# Tuning a nanobody against a CHC2-type zinc finger protein

The surface covered by this nanobody combined helices with loops near both ends of the target chain, and presented aromatic and aliphatic side chains alongside polar and charged groups. The target was a zinc finger CHC2-type domain-containing protein from a Planctomycetota bacterium, and the sequence used may represent a single domain of it.

Target sequence: MPGVDFDLLRSEITMQQVLDEIGFRATHRDGDQLRGPCQVHGSTSPHSRACSVNLREGRYYCHKCKSHGNQLELYAAVKNTTVYQAAVDLCHALGRDVPWITRW

Starting nanobody: EVQLVESGGGLVQPGGSLRLSCAASGGTIRDYVMGWFRQAPGKEREFVAAIIVVVDITAYADSVKGRFTISADNSKNTAYLQMNSLKPEDTAVYYCAKRDYRGNIDWGQGTLVTVSS

All structures and binding effects here were predicted by a model, so experiments might show something different.

At the start, the binder's first two binding loops, CDR1 and CDR2, met target Tyr84, and CDR2 extended to target Gln85, Val88 and Trp100. The third loop, CDR3, reached target Phe6, Glu73, Val83 and Tyr84, while framework residues lay against target Met1, Pro2 and Trp104. Each variant added one substitution to the working design, meaning the best so far, and was compared with it.

## 1. Ala59Trp

Binder Ala59, in CDR2, rested against target Pro2. With tryptophan there, the variant was predicted to bind more tightly and became the working design. Trp59 kept the proline contact and also reached target Trp100, suggesting that its broad ring covered nonpolar surface beyond the reach of a methyl group.

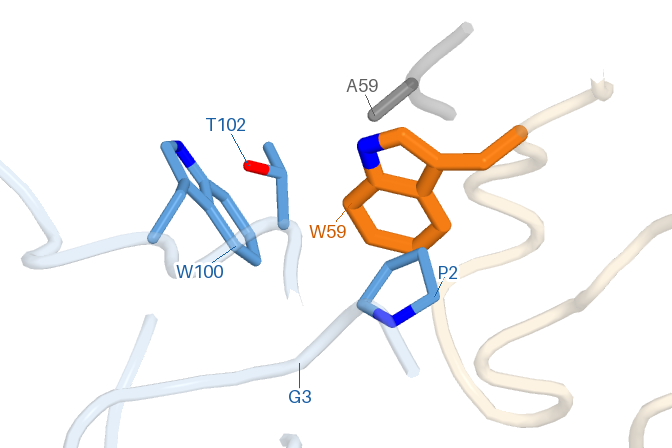
Ala59Trp near target Pro2, Trp100 and Thr102, with the old side chain gray, the new one orange and target residues blue. Only one of the repeated predictions is pictured each time, with dashes for its possible hydrogen bonds; the text follows the consensus of the predictions, so the two can differ.

## 2. Gly35His

Histidine replaced Gly35 of CDR1, which only grazed target Met1 and Trp104. The variant scored far below the working design and was dropped. It could not be placed reliably on the target, so no contacts explained the loss, though a polar imidazole may have suited these largely nonpolar surroundings poorly.

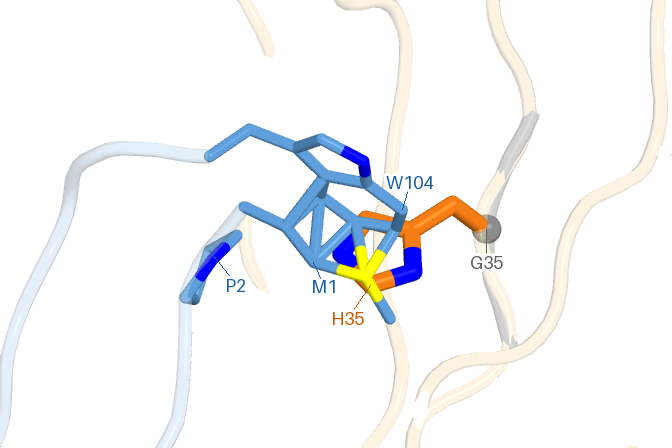
Gly35His overlaid on the earlier design's pose, with target Met1, Pro2 and Trp104.

## 3. Met34Leu

Met34 of CDR1, which had no consistent contact with the target, was changed to leucine. Predicted binding was about the same, and methionine stayed. Leucine did not engage the target either, which probably explained why this exchange of hydrophobic side chains mattered little.

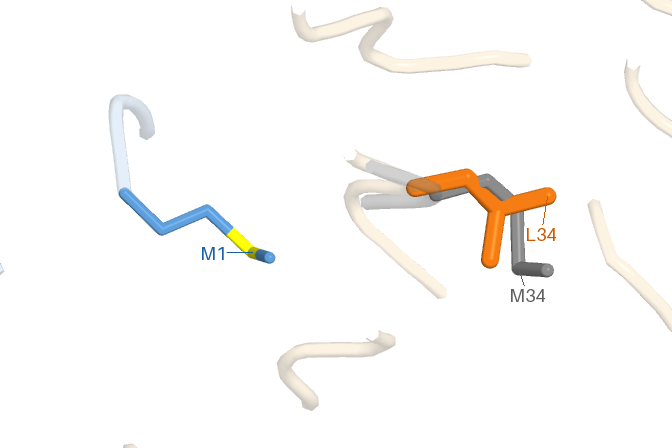
Met34Leu shown with target Met1.

## 4. Tyr101Met

Binder Tyr101, in CDR3, lay against target Phe6, Glu73, Val83 and Tyr84 and formed a hydrogen bond with Glu73. With methionine in its place, the modelled interaction got weaker, and tyrosine was retained. The variant's binding position was uncertain. Methionine is hydrophobic but has neither a flat ring nor a hydroxyl, and either loss could have mattered.

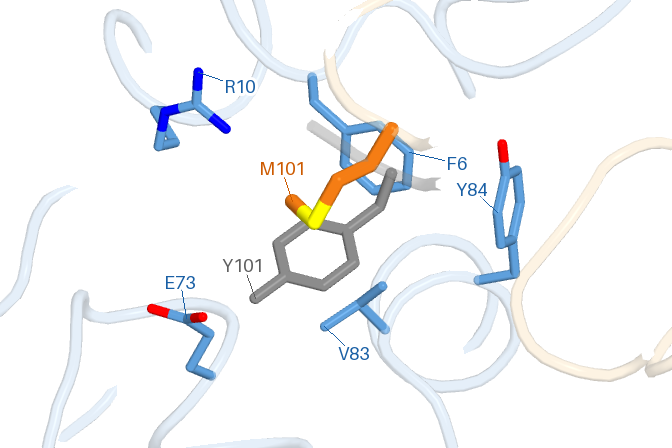
Tyr101Met among target Phe6, Arg10, Glu73, Val83 and Tyr84.

## 5. Tyr101Ile

Isoleucine was next put in place of the same tyrosine, beside target Phe6, Glu73, Val83 and Tyr84. This variant scored below the working design and was set aside. No dependable complex emerged, but a short, branched side chain would presumably fill the site differently, and it could not hydrogen-bond to Glu73.

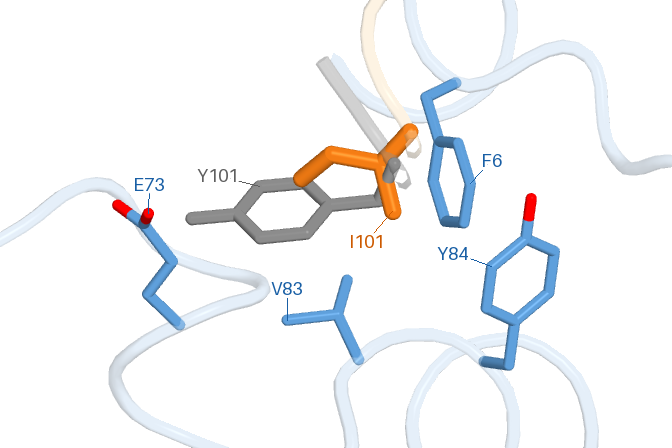
Tyr101Ile among target Phe6, Glu73, Val83 and Tyr84.

## 6. Arg99Leu

Arg99 of CDR3 touched target Met1 and donated a hydrogen bond to its backbone. Substituting leucine left the modelled interaction essentially unchanged, so arginine remained. Leu99 still touched Met1 without the hydrogen bond, suggesting that nonpolar contact was enough in this version of the binder.

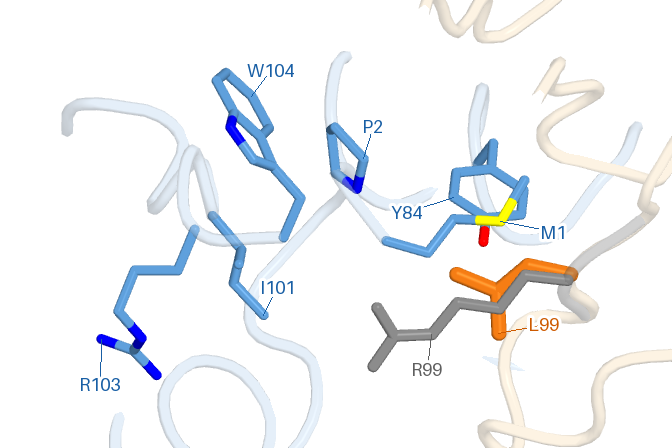
Arg99Leu with target residues including Met1, Pro2, Tyr84 and Trp104.

## 7. Asp31Glu

Asp31 of CDR1, at the fringe of target Thr82 and Tyr84, was lengthened to glutamate. The variant scored about level with the working design and was not adopted. Glu31 remained just as peripheral, so the same charge on a longer side chain apparently offered nothing new.

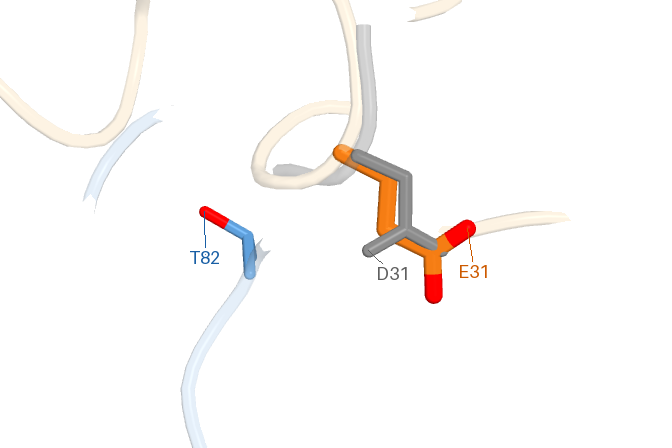
Asp31Glu beside target Thr82.

## 8. Tyr101Arg

Arginine replaced binder Tyr101, the hydrogen-bond partner of target Glu73 and neighbor of target Phe6, Val83 and Tyr84. The variant was predicted to bind more weakly and was discarded. Arginine could in principle pair with glutamate, but no reliable structure supported that. Its charge may have been costly among the hydrophobic neighbors.

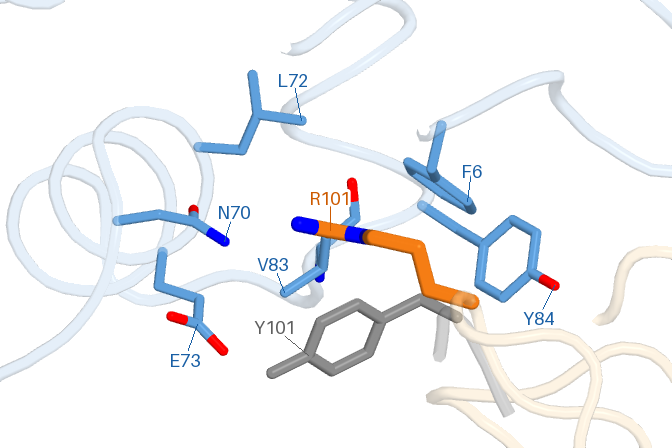
Tyr101Arg overlaid on the earlier design's pose, near target Phe6, Glu73, Val83 and Tyr84.

## 9. Asp100Lys

This substitution reversed the charge of CDR3 Asp100, which only brushed target Tyr84. The modelled interaction got much weaker, and aspartate was kept. The variant's placement was unresolved, and so light an original contact did not explain the result. Aspartate may have supported the loop's shape or offset the charge of the flanking binder Arg99 and Arg102.

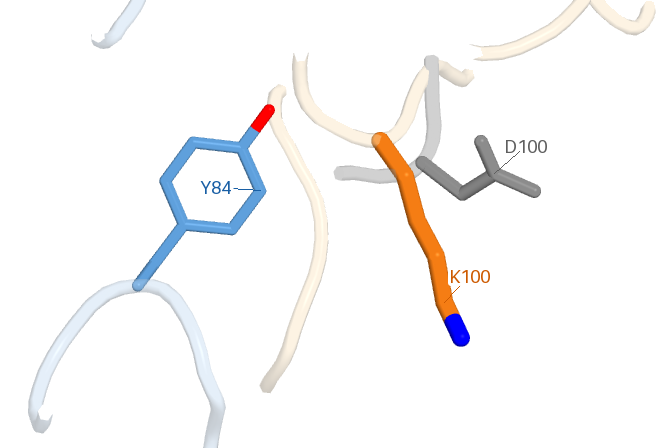
Asp100Lys superimposed on the earlier design's pose, beside target Tyr84.

## 10. Gly35Tyr

Binder Gly35, still in marginal contact with target Met1 and Trp104, was changed to tyrosine. The variant scored above the working design and took its place, carrying Trp59 along. Tyr35 pressed against target Met1 and hydrogen-bonded to the backbone of target Pro2. Elsewhere, binder Val55 gained contact with target Val88, and binder Arg99 lost its packing against Met1.

Since tyrosine is larger than histidine, bulk alone could not explain the earlier result here. Tyrosine probably had the reach and geometry to cover Met1 while also satisfying its polar group.

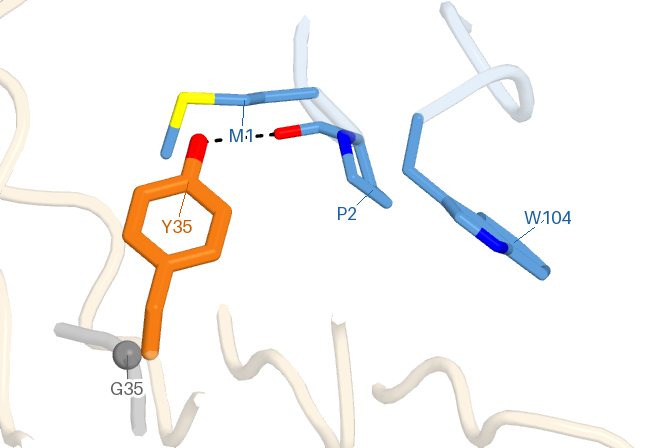
Gly35Tyr with target Met1, Pro2 and Trp104.

## 11. Arg102Ser

Arg102 of CDR3 formed a salt bridge with target Glu73. The serine variant was predicted to bind far more weakly and was not kept. Its position on the target was uncertain, but a short, neutral side chain cannot make that salt bridge, which was the likely cause.

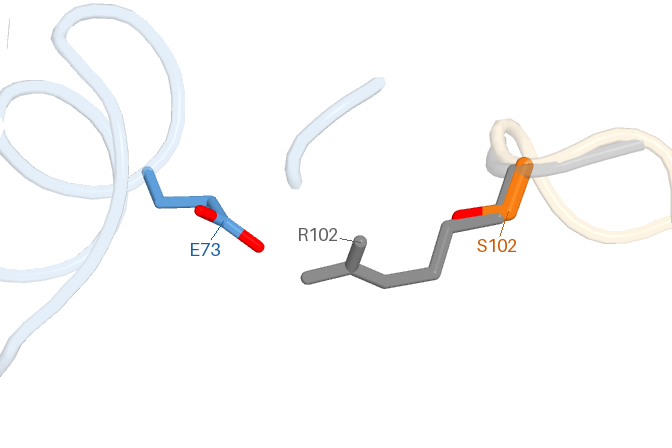
Arg102Ser overlaid on the earlier design's pose, with target Glu73.

## 12. Tyr101Trp

Tryptophan brought a different aromatic ring to binder position 101, where tyrosine met target Phe6, Glu73, Val83 and Tyr84. The variant scored far below the working design, which stayed as it was. No trustworthy arrangement was found. Aromatic character alone seemed insufficient, perhaps because the larger indole could not both fit and hydrogen-bond as tyrosine did.

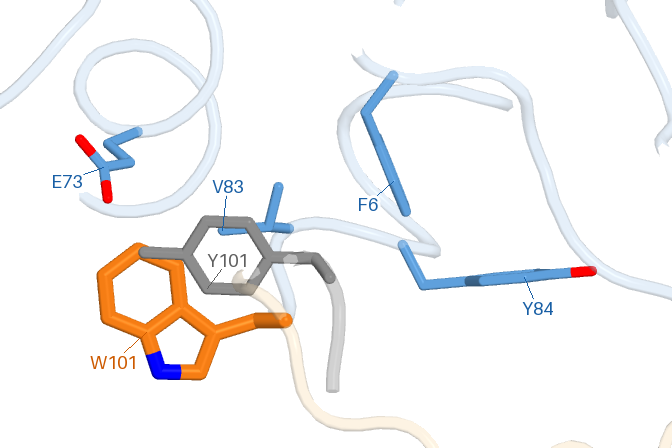
Tyr101Trp among target Phe6, Glu73, Val83 and Tyr84.

## 13. Trp59Ser

Binder Trp59, by now touching target Pro2, Trp100 and Thr102, was replaced with serine. The modelled interaction became much weaker, so tryptophan stayed. Ser59 kept the Pro2 contact and hydrogen-bonded to the backbone of Thr102, but no longer reached Trp100. Binder Val55 traded target Gln85 for Trp100, and binder Arg99 returned to target Met1. As with alanine, a small side chain probably covered too little surface, and the new hydrogen bond did not compensate.

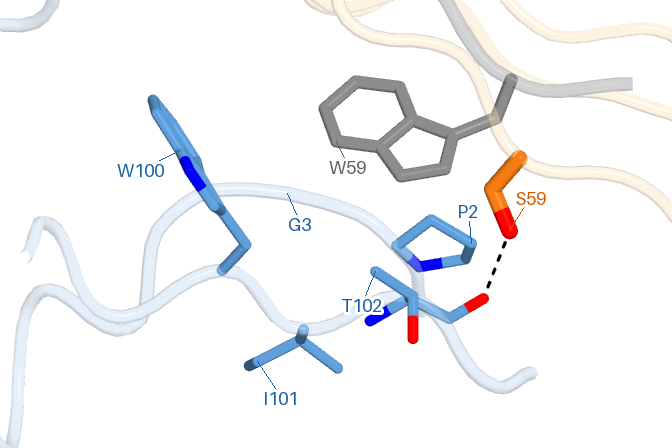
Trp59Ser with target Pro2, Gly3, Trp100, Ile101 and Thr102.

## 14. Arg99Leu

Leucine was tried at binder position 99 again, now in a design where arginine only skimmed target Met1 and Tyr84. The variant was predicted to bind far more weakly and was dropped. It gave no reliable complex to inspect.

The same substitution had been neutral before, and the only sequence difference was binder Tyr35. With that ring present, arginine may have become important for organizing CDR3. A tolerated substitution therefore needs retesting when the design around it changes.

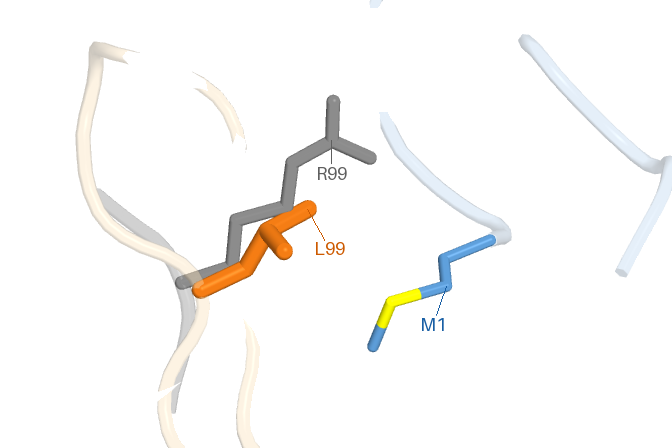
Arg99Leu superimposed on the earlier design's pose, with target Met1.

## 15. Tyr101Ala

Alanine trimmed binder Tyr101, which contacted target Phe6, Glu73, Val83 and Tyr84, to a methyl group. The variant scored far below the working design and was rejected. Like the other replacements here, it could not be positioned with confidence. Together they suggested that the site favored tyrosine's particular pairing of ring shape and hydroxyl.

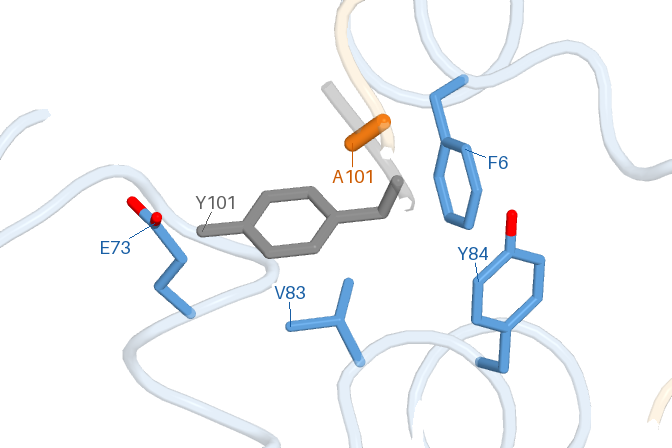
Tyr101Ala overlaid on the earlier design's pose, among target Phe6, Glu73, Val83 and Tyr84.

## 16. Val55Pro

Val55 of CDR2 sat against target Gln85 and Val88. With proline there, the modelled interaction got stronger, and the substitution was carried forward. Pro55 lay on target Tyr84 and Gln85, while binder Val54 left those residues for target Thr82, touching it and forming a backbone hydrogen bond. Binder Trp59 gained target Gly3, and binder Ile52 lost target Trp100. Proline restricts the backbone, so the benefit may have come from a reseated loop as much as from its own contacts.

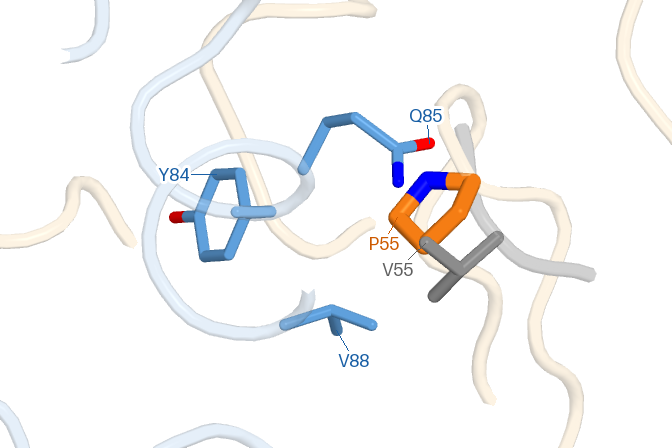
Val55Pro beside target Tyr84, Gln85 and Val88.

## 17. Ile105Gln

Glutamine replaced Ile105 of CDR3, which touched target Met1. The variant was predicted to bind more tightly and became the working design. Gln105 still touched Met1, while the backbone of binder Asp100 gained a hydrogen bond to target Tyr84 and binder Trp59 lost target Gly3. The effect may have been indirect, through a small adjustment of CDR3.

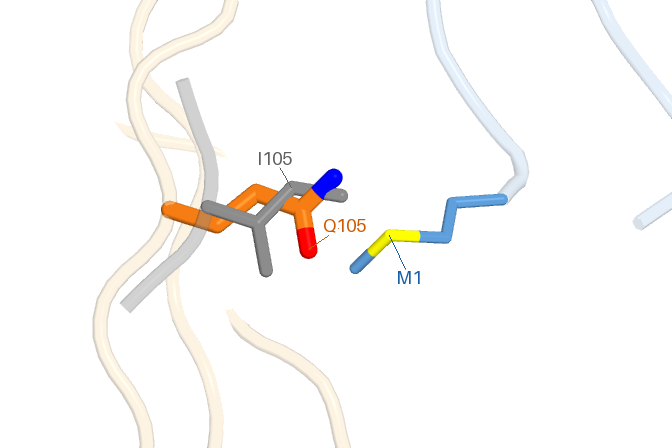
Ile105Gln beside target Met1.

## 18. Asp31Leu

Binder Asp31, still only glancing off target Thr82 and Tyr84, was changed to leucine. The variant scored below the working design, and aspartate stayed. Leu31 was no more engaged, and although binder Trp59 regained target Gly3, the backbone hydrogen bond from binder Asp100 to target Tyr84 disappeared. Given that glutamate had been tolerated, this edge position possibly preferred an acidic or polar residue.

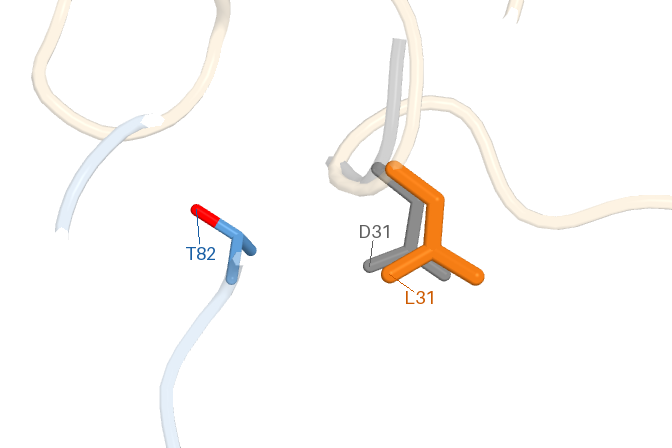
Asp31Leu beside target Thr82.

## 19. Ala50Val

Ala50 of CDR2, lying against target Pro2, was enlarged to valine. The modelled interaction got much weaker, and alanine was retained. Val50 still touched Pro2 and binder Ile52 regained target Trp100, but the backbone of binder Arg99 lost a hydrogen bond to target Tyr84. The added branch may have nudged the binder out of its close fit.

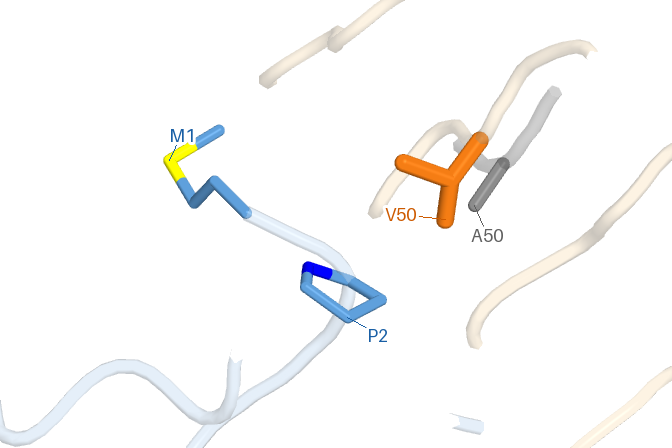
Ala50Val with target Met1 and Pro2.

## The resulting design

The best design was variant 17, combining Gly35Tyr, Val55Pro, Ala59Trp and Ile105Gln. It was predicted to bind far more tightly than the starting nanobody, and its interface was modelled with confidence.

Final sequence: EVQLVESGGGLVQPGGSLRLSCAASGGTIRDYVMYWFRQAPGKEREFVAAIIVVPDITWYADSVKGRFTISADNSKNTAYLQMNSLKPEDTAVYYCAKRDYRGNQDWGQGTLVTVSS

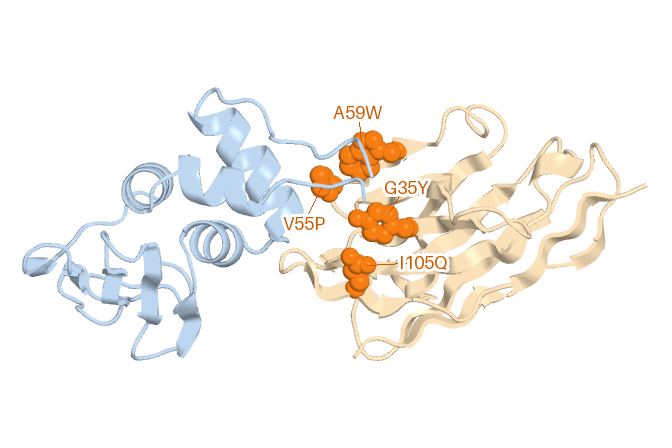
The whole final complex, with the target pale blue, the binder pale orange and side chains that differ from the start as orange spheres.

## What this target wants from a binder

On the target's helical surface, the predictions favored binder Tyr101 against Phe6, Val83 and Tyr84, with both its hydrogen bond and the salt bridge from binder Arg102 directed at target Glu73. Loop shape also appeared to matter. The backbone of binder residues 99 to 101 hydrogen-bonded to target Tyr84, and with proline at binder position 55, CDR2 engaged target Thr82.

At the target's terminal loops, the predictions favored binder Tyr35 over Met1 and Pro2, and binder Trp59 spanning Pro2 and Trp100. Alongside these large rings, they preferred a small alanine at binder position 50 and glutamine over isoleucine at 105. Framework Phe37 and Phe47 also covered this region but were never varied.

The binder changes that the predictions disfavored were every tested replacement of Tyr101, serine at 59 or 102, histidine at 35, valine at 50, lysine at 100, leucine at 31, and leucine at 99 once Tyr35 was present. The last three replaced residues that had little target contact when tested, so light contact alone did not mark a position as free to change.